User: How can a small helical binder grip a surface that mixes exposed strand backbone, nonpolar patches and charged side chains? The target is an OmpA family protein from Rhodospirillales, possibly a single domain, and the binder has 63 residues.

Target: MPSAAGQLTAVIYFGHGSTGLDNNDLSVLRDVVAIQRQNNARILVVGHSSSRTGSTDAVNHRAVNLETSLKRADSVARALRRLGVPAGQVVTEARADNQPVFHEFMPTGEAGNRRAEIYLAY

Starting binder: SEEIKKRRIPILAKELYNELKFLWEDYEESAKTSKDRAELEIKAVEEFIELVKNFIEKVEKLQ

Model: It has to cover nonpolar surface while giving buried polar groups suitable partners. Every structure and binding effect here is computed, not measured. Each trial mutates the parent sequence, the best binder so far, and is compared with it.

User: Binder R8 lies against target T9 and hydrogen-bonds to its backbone. Does R8T make a better or a worse binder?

Model: A far worse one, by prediction, with no reliable placement on the target. Threonine is probably too short to reach the strand.

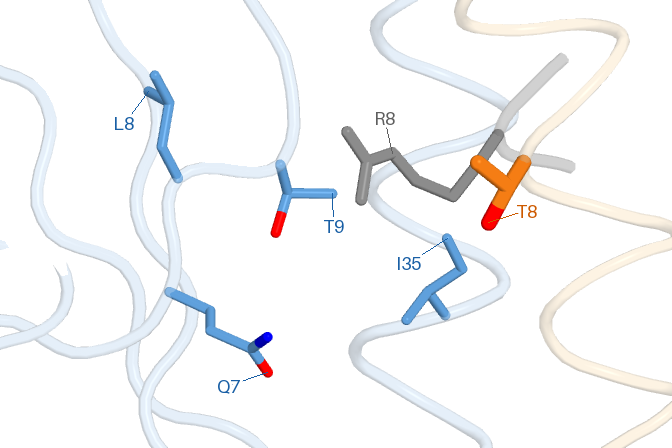
R8T near target Q7, T9 and I35, with the old side chain gray, the new one orange and target residues blue. In every panel, a dashed line is a polar contact in that particular model; the description keeps to bonds found in a majority of the models.

User: Binder N18 touches target Y13 and hydrogen-bonds to N24 and D25. How does N18D alter the interaction?

Model: The predicted interaction is greatly diminished, and the docking becomes uncertain. Aspartate likely brings negative charge too close to target D25.

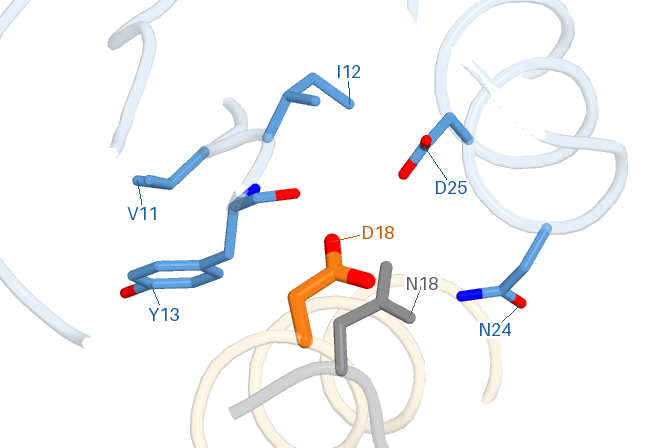
N18D, laid onto the parent's pose, near target Y13, N24 and D25.

User: Binder E15 contacts target A10 and V11, bonding to the V11 backbone, while binder E19 hydrogen-bonds to target Y13. Is E15S with E19P likely to strengthen binding?

Model: No, it probably weakens it, and no dependable pose emerges. Serine may fall short of the strand, and proline may distort the helix.

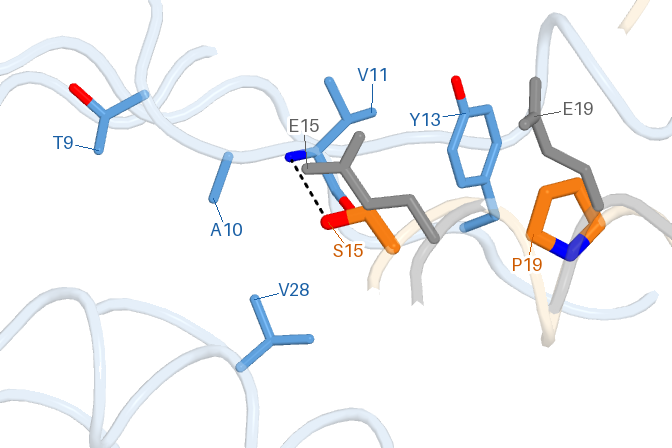
E15S and E19P near target A10, V11 and Y13.

User: Binder D26 forms a salt bridge with target R114. Is D26A better or worse?

Model: Far worse in the prediction, with no clear binding position. Alanine cannot pair with arginine, so that bridge may help anchor the helix.

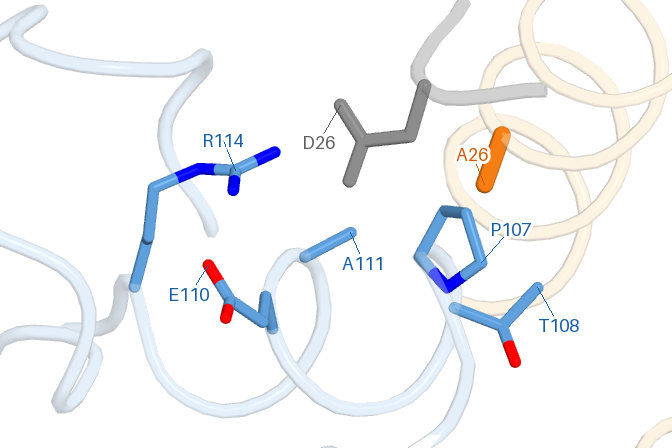
D26A near target A111 and R114.

User: Binder N18 and E19 both touch target Y13. What does N18Y with E19W do to the interaction?

Model: It is predicted to diminish sharply, leaving the arrangement unresolved. Two large rings may crowd the site while displacing the original hydrogen bonds.

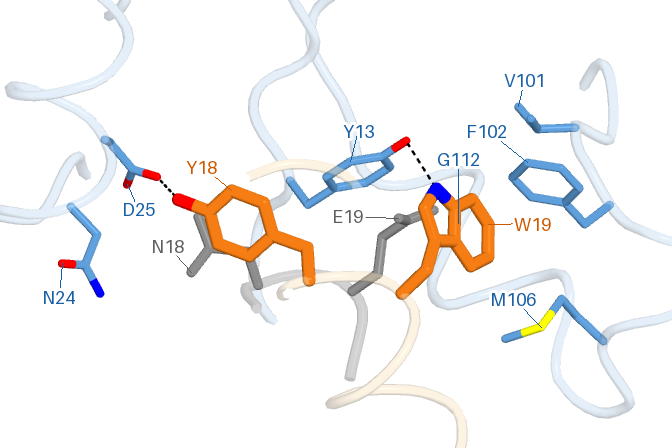
N18Y and E19W near target Y13, N24 and D25.

User: Binder I11 touches target A10 and D31. Binder K14 contacts target N24, S27 and V28 and pairs with D31. Would I11V with K14Y strengthen binding?

Model: No, the model expects much weaker binding and cannot settle on a pose. Losing lysine's salt bridge is a plausible cause, though the smaller valine may contribute.

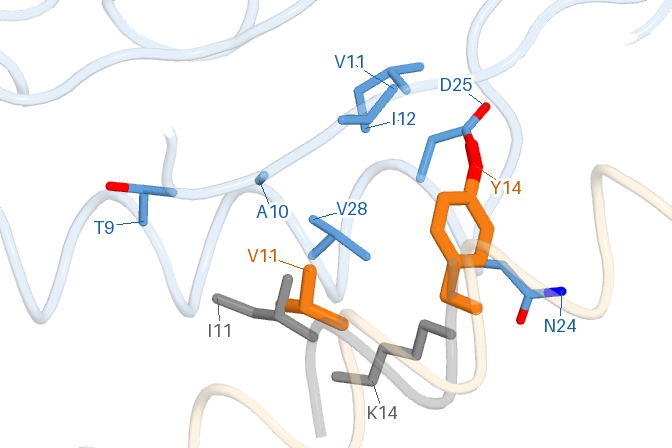
I11V and K14Y near target A10, N24 and V28.

User: Binder P10 grazes target D31, and binder F22 rests on target Y13, F14 and G15. Do P10S and F22Y make a better or a worse binder?

Model: A far better one, as modelled, and it becomes the parent sequence. S10 hydrogen-bonds to target D31, Y22 keeps the ring's contacts, and binder I11 reaches target V28. Removing proline may also steady the helix, but neither mutation can be credited alone.

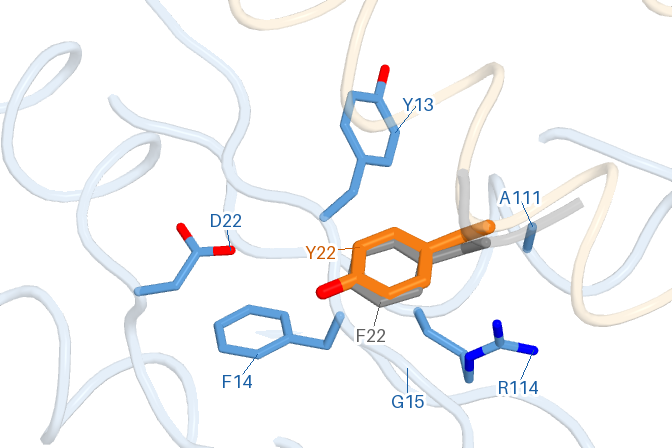
F22Y near target Y13, F14 and G15.

User: Binder R7 lies along target A34 and I35 and forms a salt bridge with D31. How does R7L change the interaction?

Model: The predicted interaction is enhanced, so L7 is carried forward. Leucine touches the same residues without the bridge, while binder I11 loses target V28. This patch seems to favor compact nonpolar packing, and D31 still has binder S10 and K14 as partners.

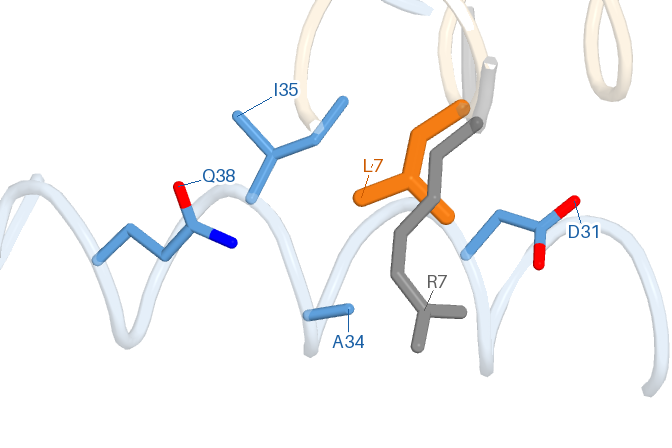
R7L near target D31, A34 and I35.

User: Binder E15 bonds to the target V11 backbone, and binder N18 to target N24 and D25. Is E15Q with N18S likely to strengthen binding?

Model: Yes, by prediction, and both join the parent sequence. Q15 keeps glutamate's contacts, while S18 touches target Y13 but gives up asparagine's hydrogen bonds, which appear dispensable. A neutral amide may be easier to bury against the strand, though the two effects are not separated.

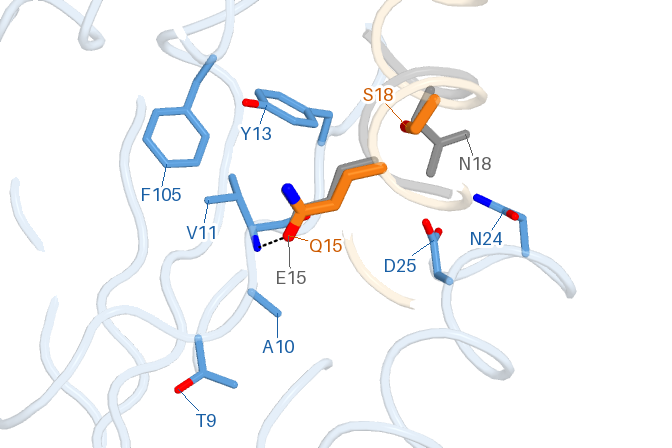
E15Q and N18S near target V11, Y13, N24 and D25.

User: Binder L7 covers target D31, A34 and I35, and binder I11 meets target A10, D31 and V32. Is L7Y with I11L better or worse?

Model: Worse, in the model. Y7 keeps the same neighbors, while L11 trades target V32 for T9 and V28, and binder L51 leaves target M106. The new shapes may fit the target helix less snugly.

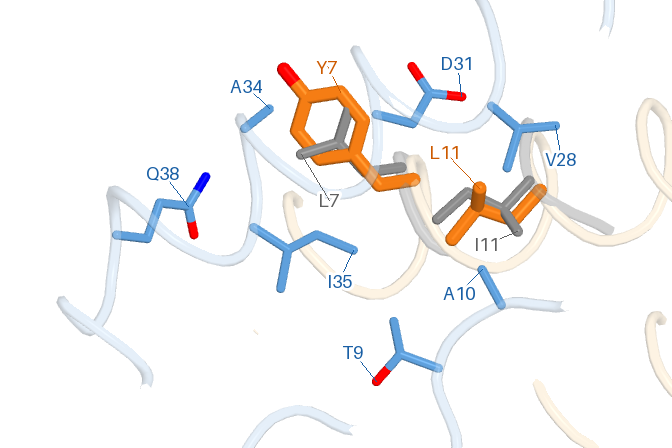
L7Y and I11L near target T9, V28, D31, A34 and I35.

User: Binder R8 now only brushes target Q7 and I35. Binder E19 bonds to target Y13 and touches M106. How do R8K and E19L alter the interaction?

Model: They leave it about the same in the prediction and are not kept. K8 stays peripheral, and L19 contacts target Y13 and A111. New hydrogen bonds, from binder D26 to the target A111 backbone and binder E47 to target T108, may offset lost contacts and D26's approach to acidic target E110.

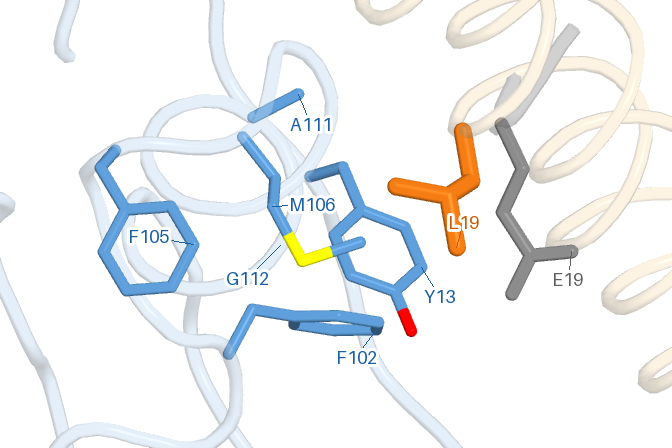
E19L near target Y13, M106 and A111.

User: Binder Q15 bonds to the target V11 backbone, and binder K58, on the second helix, lies against target E104 and F105. Would Q15L with K58Y strengthen binding?

Model: No, it probably weakens it greatly. L15 touches target V11, Y13 and F105, and Y58 keeps lysine's neighbors. The added packing apparently cannot replace the backbone hydrogen bond, the positive charge near E104, or both.

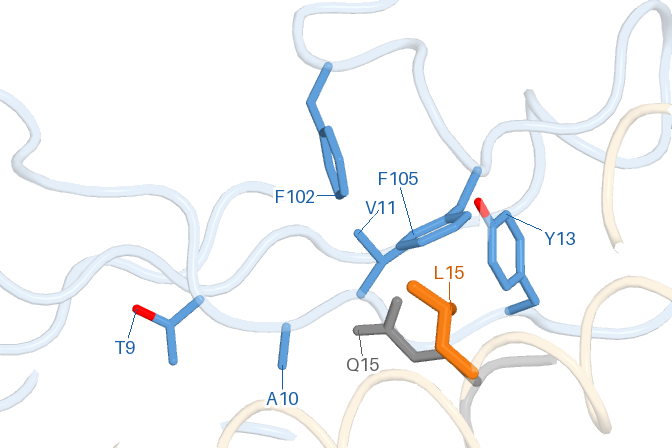
Q15L near target V11, Y13 and F105.

User: Binder E19 bonds to target Y13, and binder N54 skims target H103. Do E19Y and N54H make a better or a worse binder?

Model: A worse one, as computed. Y19 meets target Y13, A111 and G112 without the hydrogen bond, and H54 makes no lasting contact. The ring may be too bulky beside this loop, though histidine could share the blame.

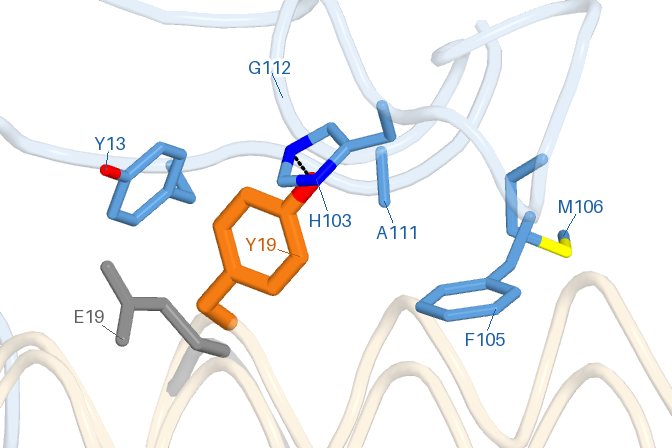
E19Y near target Y13, A111 and G112.

User: Binder I11 sits among target A10, D31 and V32, and binder K58 beside target E104 and F105. What do I11Q and K58Q do to the interaction?

Model: They greatly diminish it in the model. Q11 bonds to the target V28 backbone but loses A10 and V32, and Q58 disengages. Binder E3 and S10 also lose their hydrogen bonds to target Q38 and D31. Polar glutamine probably fills the nonpolar site at 11 poorly, and the second helix's lost contact may add to the cost.

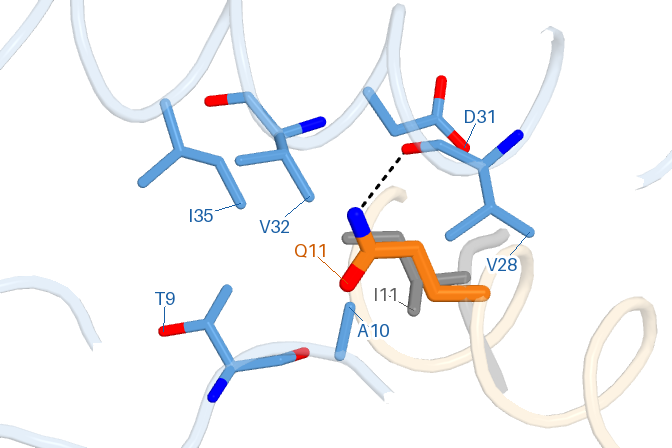
I11Q near target A10, V28, D31 and V32.

User: Binder L7 contacts target D31, A34 and I35, and binder E19 target Y13 and M106. Is L7D with E19F likely to strengthen binding?

Model: No, much weaker binding is expected. D7 still touches target I35 but sits near D31, where like charges should repel. F19 meets target Y13, A111 and G112, as tyrosine does, and may add crowding.

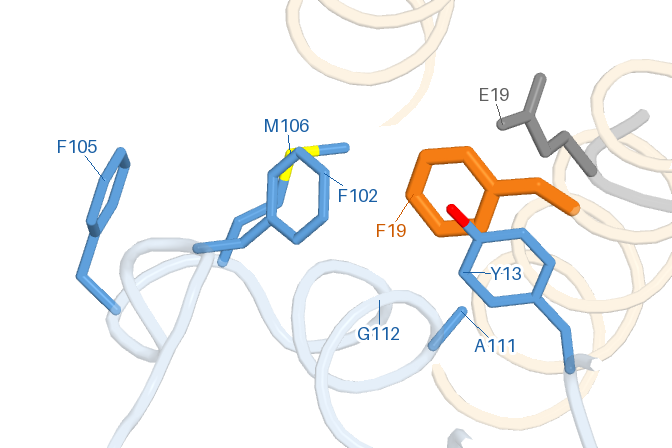
E19F near target Y13, A111 and G112.

User: Binder I4 leans on target Q38. Is I4E better or worse?

Model: Neither; predicted binding stays comparable, and the parent sequence stands. E4 touches target I35 and hydrogen-bonds to N39 and Y122, and binder R8 also bonds to Y122, while binder E3 loses target Q38. At this edge, new polar bonds may merely replace bonds to water.

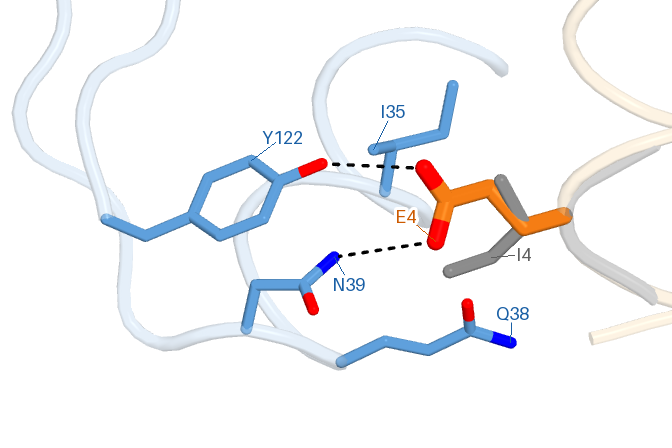
I4E near target I35, Q38, N39 and Y122.

User: Binder E19 bonds to target Y13, and binder D26 pairs with target R114. How do E19M and D26I alter the interaction?

Model: The modelled interaction is diminished. M19 only rests against target Y13, and I26 touches target P107. Since a nonpolar leucine at 19 is tolerated alongside R8K, and D26A alone is costly in the starting binder, the lost salt bridge is the likelier cause.

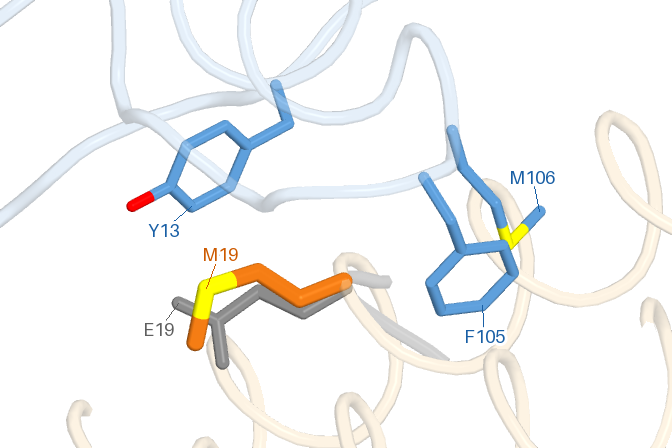
E19M near target Y13, F105 and M106.

User: Binder E3 hydrogen-bonds to target Q38, and binder I11 contacts target A10, D31 and V32. Would E3D with I11G strengthen binding?

Model: No, it probably weakens it severely. D3 has no stable partner, G11 hardly reaches target D31, and the binder shifts, breaking its S10 bond to D31. Glycine likely leaves a cavity and loosens the helix, though it is not tried alone.

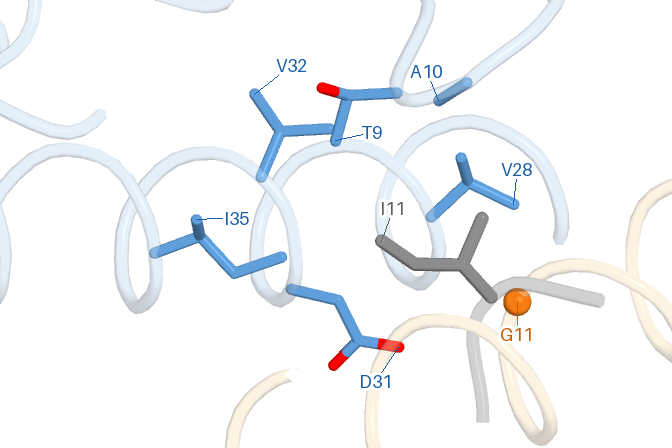
I11G near target A10, D31 and V32.

User: Binder I4 touches target Q38, and binder Y17 target N24. Do I4M and Y17F make a better or a worse binder?

Model: Neither; the prediction is comparable, so they are not kept. M4 adds target I35, and F17 still touches N24, suggesting that the hydroxyl matters little. Binder R8 gains a bond to target Y122 as binder E3 loses its bond to Q38.

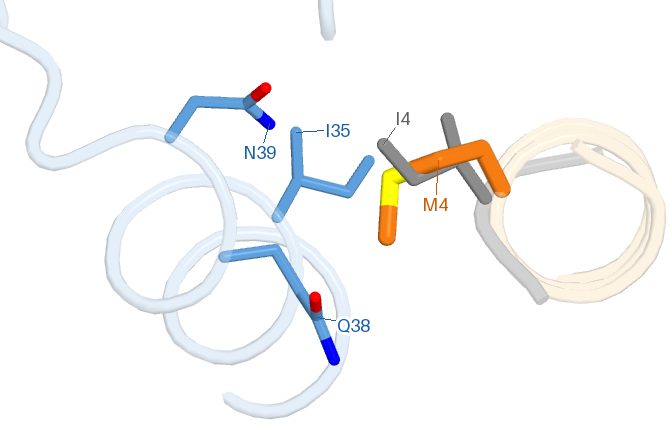
I4M near target I35, Q38 and N39.

User: Which binder is best overall?

Model: The one carrying R7L, P10S, E15Q, N18S and F22Y. It is predicted to bind far better than the start, with a confidently modelled interface.

Final binder: SEEIKKLRISILAKQLYSELKYLWEDYEESAKTSKDRAELEIKAVEEFIELVKNFIEKVEKLQ

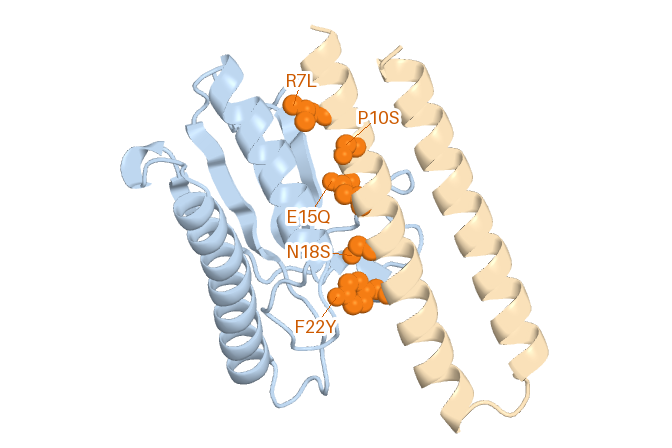
The final complex, with the target pale blue, the binder pale orange and side chains that differ from the start as orange spheres.

User: What does this target want from a binder?

Model: The predictions favor a first helix that carries most of the interface. Against the target helix, they favor leucine at binder position 7 and isoleucine at 11, with S10 and K14 satisfying target D31. Along the strand, they favor Q15 bonding to the target V11 backbone, a small neutral residue at 18 and tyrosine at 22 over target Y13 to G15. Binder D26 pairs with target R114, while E47, L51 and K58 on the second helix meet the target loop from E104 to T108. Position 4 tolerates varied side chains, 17 accepts phenylalanine, and 8 seems to suit a long basic residue.

The predictions disfavor acids near target D25 or D31 and removing the charge at binder position 26. Less certainly, because these mutations come in pairs, they disfavor glutamine or glycine at 11, losing the hydrogen bond at 15, replacing lysine at 14 or 58, and aromatic rings or proline at 19.